Designing a minibinder against a DUF2288 protein from Paraburkholderia

The surface we are looking at combines a helical stretch, neighbouring strands and a few loops, with hydrophobic side chains lying among charged ones. It belongs to a DUF2288 domain-containing protein from Paraburkholderia, and our sequence may be just one domain of it. Nothing here has been tested at the bench: the structures and the effects on binding are all computed.

Here is the target: MVWFIVTPARAGARRRTPPRTNAMLPANTMTSPDTPQSPLYEKLLGETAKIGWTELEHFFARGMLLRVARDLDLVSVAEAIANDDTPQVTQWLSAGLVERVQAETAADFAARDPELWAVVVSPWVCVQERG

And here is the starting binder, 80 residues long: QQDIVDEFFRIFERLKNAKEAREFMKIVKKYFDEIMDEFDREERKGNGEEAAKKEWVLLILERLMYRISEFEAEQEAKNQ

Modelled complex:
């Protein structure tokens, strides 16, 4: 079926019921800068990097690249995907705010070489254009 | 839908070797193909909300297939 890239496993892949040990803030929308973030959010934020299209092209070719709309918090989207947040991710997919990168978008990125930021939630690479 | 996906992850956690991983991958791929057909149907109907639910299930199943493949490779390396 699909040939997957080699990427280290992530601890959060099996979460069906979130832990109820403390009051973690929801990461389903934009979050105020002065609001405490979850440990997973902090980890993903630290793993978010500026990247050029030439480095992402092979992820696009394998169908592993997800575009995140400019108005969303890239790290919040990555966290929701990592946590299997079905209501939130379904809402974004339905609205076109998150989508698998299409050929038209890939061609645009290749032509313009915009500032892109990316974070990995294996096997996915979530990418957002700044600017 | 959710019940099936939850059961798949429970089975994944109990996999013992590469042979079991290969057999489980076949089951997951068959279900993936069924959901892909459902997604295509909802897209053709213009049911964007239902199509998005199917699309998310496909994304979850792709993550599961990635993890199964990773586990299989680890088990085969261990037998070297």
């Amino acid at each position: 079926m699909v040939w997957f890239i080699v990427t280290p496993a992530r601890a959060g892949a099996r979460r069906r019921t979130p832990p109820r040990t403390n009051a973690m803030l929801p990461a389903n929308t934009m979050t105020s800068p002065d609001t405490p973030q979850s440990p997973l959010y902090e980890k993903l934020l630290g793993e978010t990097a500026k990247i050029g299209w030439t480095e992402l092209e092979h992820f696009f070719a394998r169908g592993m690249l997800l575009r995140v709309a400019r108005d969303l918090d890239l790290v919040s989207v990555a966290e929701a995907i990592a946590n299997d947040d079905t209501p939130q991710v379904t809402q974004w997919l339905s609205a076109g705010l998150v989508e698998r990168v299409q050929a038209e978008t890939a061609a645009d990125f290749a032509a313009r070489d915009p500032e892109l930021w990316a974070v990995v939630v294996s096997p996915w690479v979530c990418v957002q254009e700044r600017g | 839908q959710q019940d099936i996906v939850d059961e798949f992850f429970r089975i994944f956690e109990r996999l013992k070797n590469a042979k079991e991983a290969r057999e489980f991958m076949k089951i997951v791929k068959k279900y993936f193909d069924e959901i892909m057909d459902e997604f295509d149907r909802e897209e053709r109907k213009g049911n964007g909300e239902e199509a998005a639910k199917k699309e998310w299930v496909l994304l979850i199943l792709e993550r599961l297939m990635y993890r199964i493949s990773e586990f299989e490779a680890e088990q085969e390396a261990k037998n070297q």

The binder meets the target with its third helix. Its A52 and E55 rest on the target's helical stretch around L93, with W56 nearby on T86 and V89. Further along, the binder's L59, E62 and R63 gather around the target's W124, and its Y66 reaches the loop holding S122 and P123. A script chooses the changes, always working from the best design so far, and every change I name is in the binder.

We begin with Y66E, a variant predicted to bind far less tightly than the starting design. The tyrosine lies against the target's F4, S122 and P123, and with glutamate the model finds no reliable placement for the binder. The likely reason is that a broad ring suits this largely nonpolar patch, while a carboxylate covers less of it and prefers water.

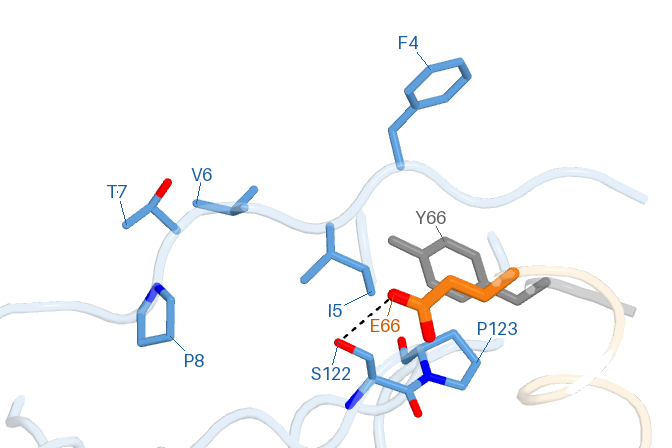
Position 66 in Y66E near the target's F4, S122 and P123, with the old side chain gray, the new one orange and target residues blue. These views use one predicted model apiece and draw its polar contacts as dashes; the text goes by what most predictions agree on, which may be fewer bonds.

Next comes A52L+E70I, which, according to the model, greatly decreases binding. A52 sits against the target's L93 and S94, whereas E70 has no lasting contact. The variant has no convincing bound arrangement. Leucine may be too bulky for the space alanine occupies, though we cannot separate the two changes.

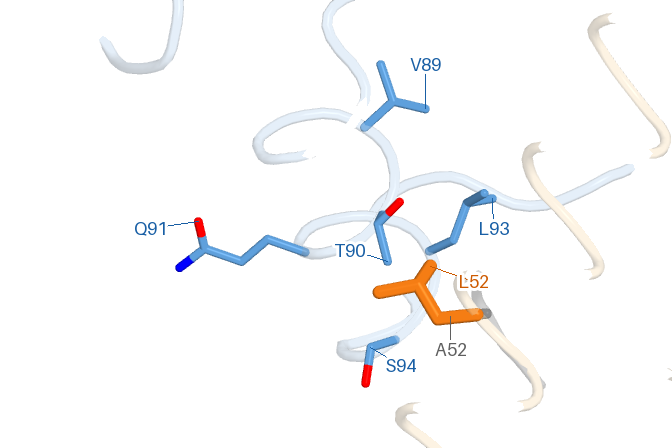
A52L laid onto the earlier design's pose, near the target's T90, L93 and S94.

F9I is predicted to leave binding about unchanged. Position 9 is in the first helix, and neither phenylalanine nor isoleucine keeps hold of the target. The binder shifts somewhat, but we keep the starting design.

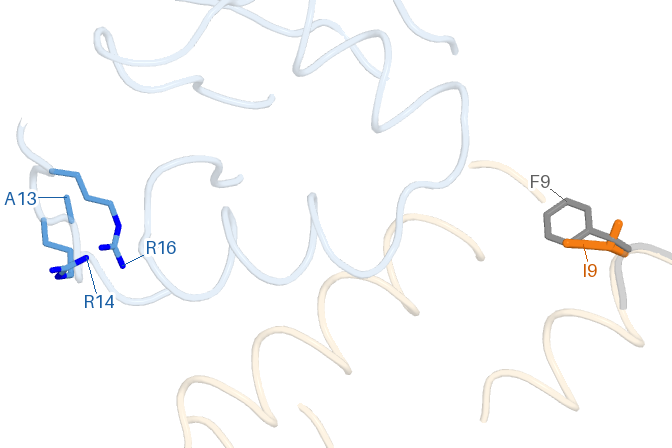
F9I with the target's A13, R14 and R16.

Think of K53R+L59I+Y66R as a large downgrade to predicted binding. Beforehand, K53 only grazes the target's T90, L59 leans on W124, and Y66 covers the loop. Afterwards, no placement is dependable. Again a charge replaces the ring at 66, which is suggestive, but isoleucine's branching near the backbone could also spoil the fit against W124.

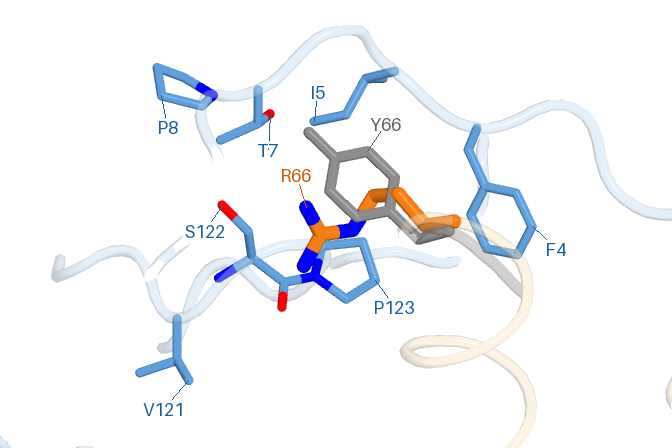
Y66R laid onto the earlier design's pose, near the target's F4, S122 and P123.

For E55M+R63P+R67H, the prediction is a steep regression from the best design so far. E55 touches the target's L93, and R67 has no regular partner. R63 does a great deal: it hydrogen bonds to the backbone of the target's I81 and S122, forms a salt bridge with D84, and lies against P123 and W124. Proline cannot supply those polar links and tends to break helices, so it is my main suspect among the three for why the model cannot settle on a complex.

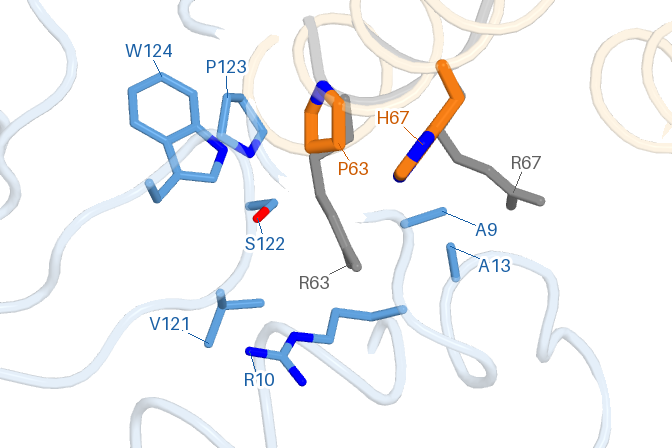
R63P and R67H laid onto the earlier design's pose, near the target's R10, S122, P123 and W124.

What happens to predicted binding with F32Y is that it goes up. This adds a hydroxyl in the second helix, where neither ring makes a steady target contact. The binder moves, and its Y66 loses touch with the target's S122. The contacts do not explain the gain, but Y32 is carried forward.

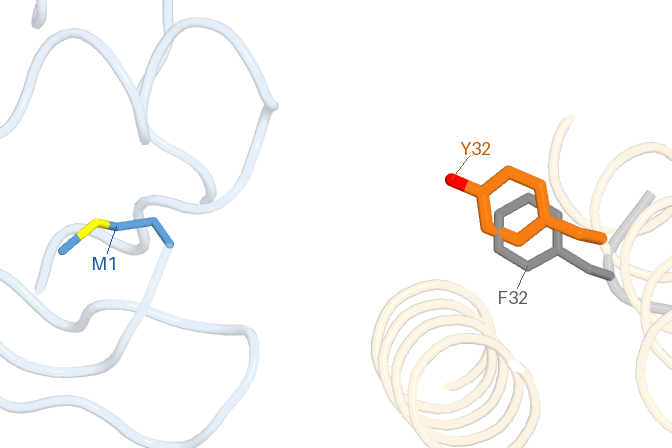
F32Y with the target's M1.

The G48I variant is expected to bind more tightly than the best design so far. In the third helix, glycine only brushes the target's S94, while isoleucine settles against it. The binder shifts, and its Y66 gives up a contact with the target's W3. The added surface plausibly helps, as might replacing a flexible glycine within a helix. We keep I48.

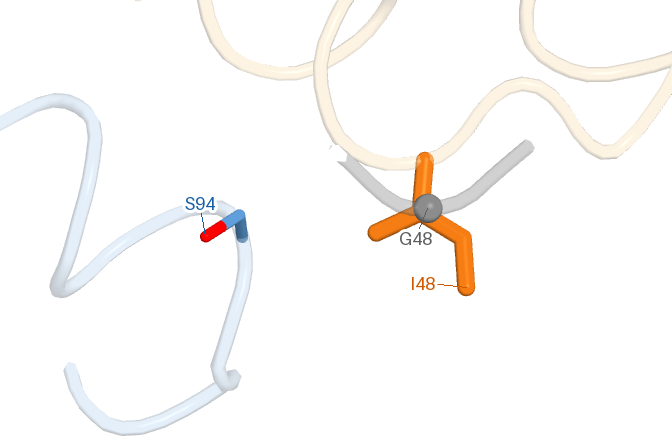
G48I with the target's S94.

According to the model, F9Q+M36E+Y66F increases binding. Q9 now just reaches the target's D84. E36, where methionine had no stable contact, forms a salt bridge with the target's R10. F66 covers S122 as well as P123, where tyrosine had been touching only P123. The binder repositions, and its R63 loses the bridge to D84. The new charge pair may contribute, but no single change can take the credit, and all three go forward.

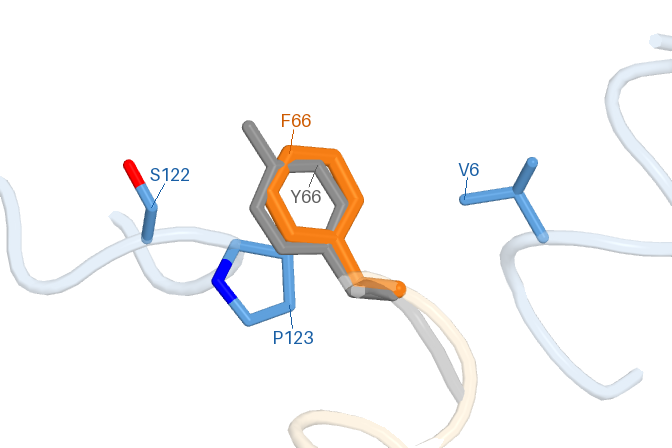
Y66F near the target's V6, S122 and P123, with the old binder laid onto the new pose.

E55L is predicted to weaken binding severely. The glutamate rests on the target's L93, so leucine might seem a natural partner, yet the model can no longer place the binder with confidence. Perhaps this position needs its negative charge, since the target's R100 is close by. The earlier design containing E55M fits that reading, although it had other changes too.

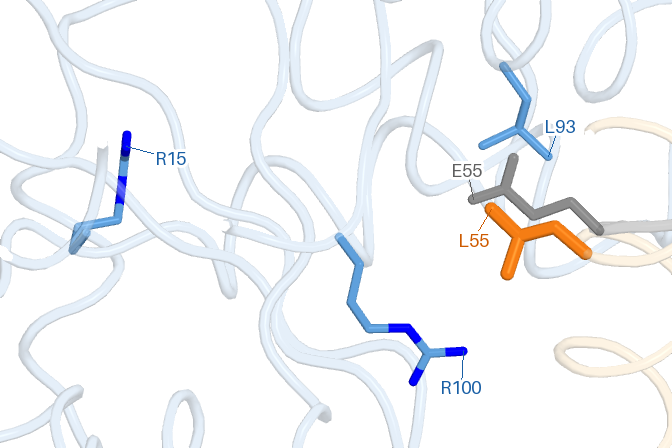
E55L with the target's R15, L93 and R100.

Think of K29E+E62A+F66Y as an upgrade to predicted binding. E29 touches the target's W3, which lysine did not. A62 stays against W124 but gives up glutamate's salt bridge to R100, and the restored Y66 keeps the contacts with S122 and P123. As the binder shifts, its M25 also meets W3, and both E36 and E55 pair with R100. My inference is that shortening residue 62 lets other acids reach that arginine, though these changes are not isolated. We carry the set forward.

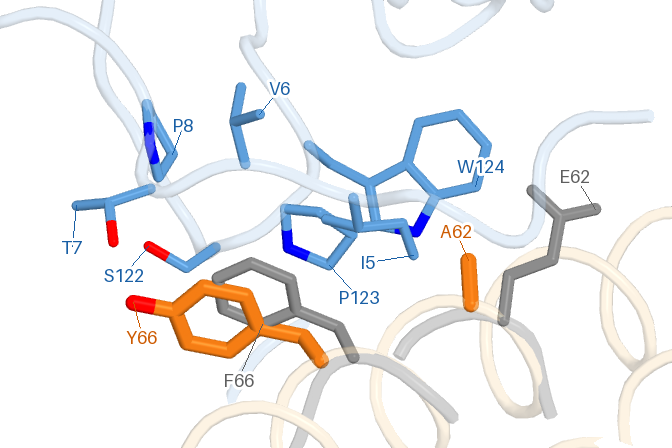
F66Y and E62A near the target's I5, S122, P123 and W124.

For Q2F+D40E+A62T, the prediction is a regression from the best design so far. F2 gains a contact with the target's T86, residue 40 stays clear of the interface, and T62 touches the target's M64 as well as W124. The binder moves and its K53 meets T90, but M25 and E29 leave the target's W3, and E36 loses R100. Possibly the branched threonine nudges the helix aside, so that new contacts cost more useful ones.

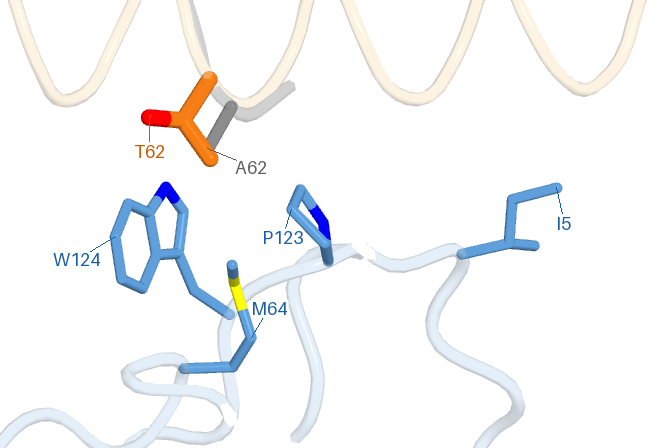
A62T with the target's I5, M64, P123 and W124.

What happens to predicted binding with A52L+R63Y is that it drops sharply. A52 has been resting on the target's L93 and S94, and R63 has its backbone hydrogen bonds and is again paired with D84. The variant yields no trustworthy complex. Tyrosine lacks arginine's charge, and leucine may crowd position 52, so either could be responsible.

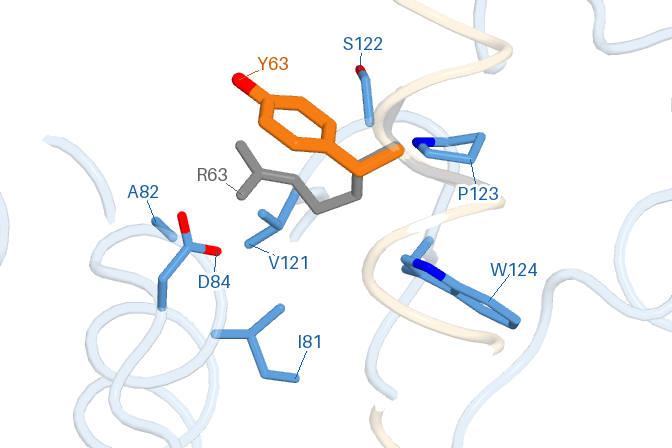
R63Y laid onto the earlier design's pose, near the target's I81, D84, S122 and W124.

The W56M+I60M variant is expected to bind more tightly than the best design so far. M56 keeps tryptophan's contacts with the target's D84, T86 and V89, while losing I81 and the hydrogen bond to T86. M60 reaches D84, which isoleucine did not. The binder's R63 gains the target's A82 and drops its hydrogen bond to S122. Two flexible methionines may follow this surface better than a rigid ring and a branched chain. We keep them as a pair.

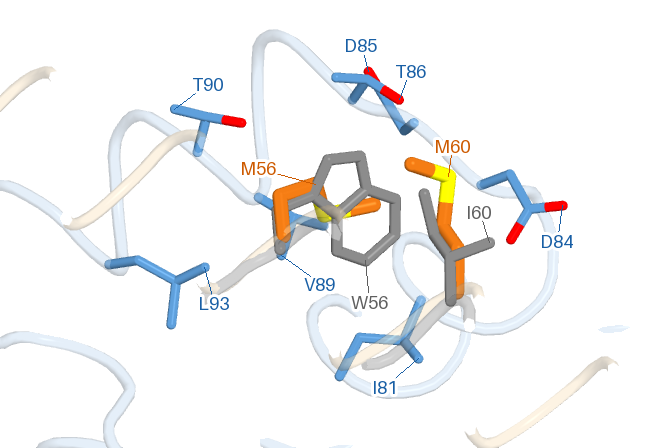
W56M and I60M near the target's I81, D84, T86 and V89.

According to the model, Q2F+S69D leaves binding essentially unaffected. Phenylalanine turns a glancing contact with the target's T86 into a fuller one, and residue 69 has no steady partner either way. The binder's M60 gains T86 while M56 loses D84. These exchanges may simply cancel, and we adopt neither change.

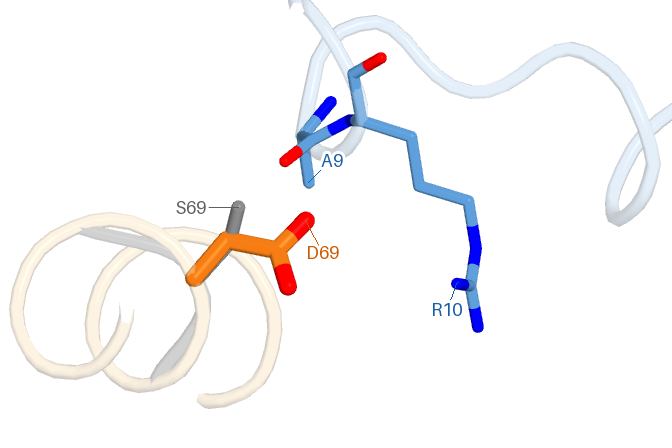
S69D near the target's A9 and R10, with the old binder laid onto the new pose.

D40E is predicted to make little difference to binding, so D40 stays. Both acids sit in the second helix, out of contact with the target. With Q2F also tolerated alongside S69D, suspicion for the earlier decline falls on A62T, although the surrounding binder has since changed.

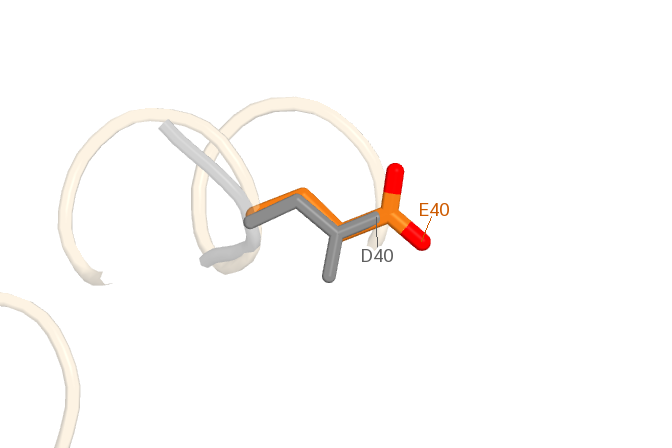
D40E, with no target residue close enough to be drawn.

Think of E38L as neutral for predicted binding. It swaps a charge for a hydrophobic side chain in the second helix, but neither engages the target, which probably explains the indifference. We retain E38.

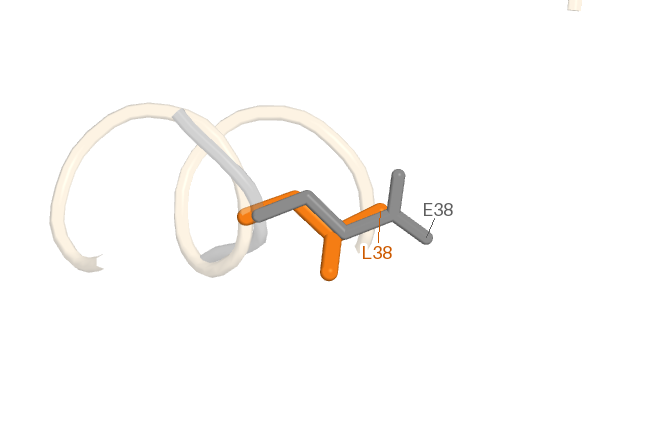
E38L, with no target residue near enough to appear.

The best design overall is therefore the one that introduced the two methionines. It carries F9Q+K29E+F32Y+M36E+G48I+W56M+I60M+E62A relative to the start, is predicted to bind far better, and has a confidently modelled interface.

Its sequence is: QQDIVDEFQRIFERLKNAKEAREFMKIVEKYYDEIEDEFDREERKGNIEEAAKKEMVLLMLARLMYRISEFEAEQEAKNQ

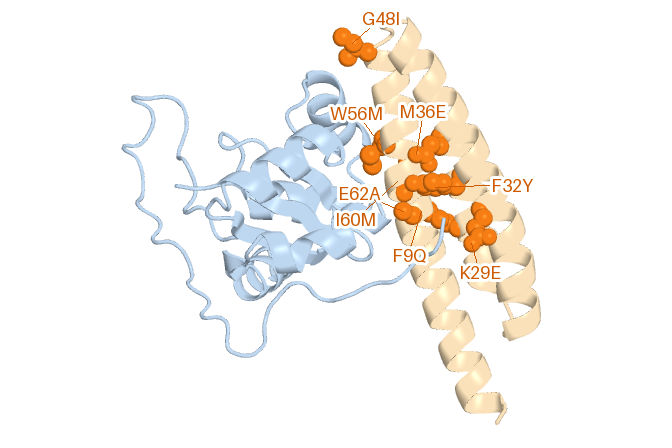
The whole final complex, with the target pale blue, the binder pale orange and side chains that differ from the start as orange spheres.

So what does this target want? The predictions favor a binder whose third helix carries most of the interface. Against the target's L93 and S94, that means isoleucine at binder position 48 and a small alanine at 52. Over D84, T86 and V89, it means flexible methionines at 56 and 60, judged together. Around the target's W124, the favored design has leucine at 59, alanine at 62 and arginine at 63, the last pairing with D84 and hydrogen bonding to the backbone of I81 and A82. Position 66 calls for an aromatic ring, tyrosine or phenylalanine, against S122 and P123. Glutamates at 36 and 55 meet the target's R100, and the binder's Y32, A62 and M65 end up against its W3.

The clearest things to avoid, on these predictions, are glutamate at 66 and leucine at 55, each very costly alone. Arginine at 66, leucine at 52, threonine at 62 and proline or tyrosine at 63 are also suspect, though they appear only alongside other changes. The swaps tried at 38 and 40, away from the target, offer no predicted gain.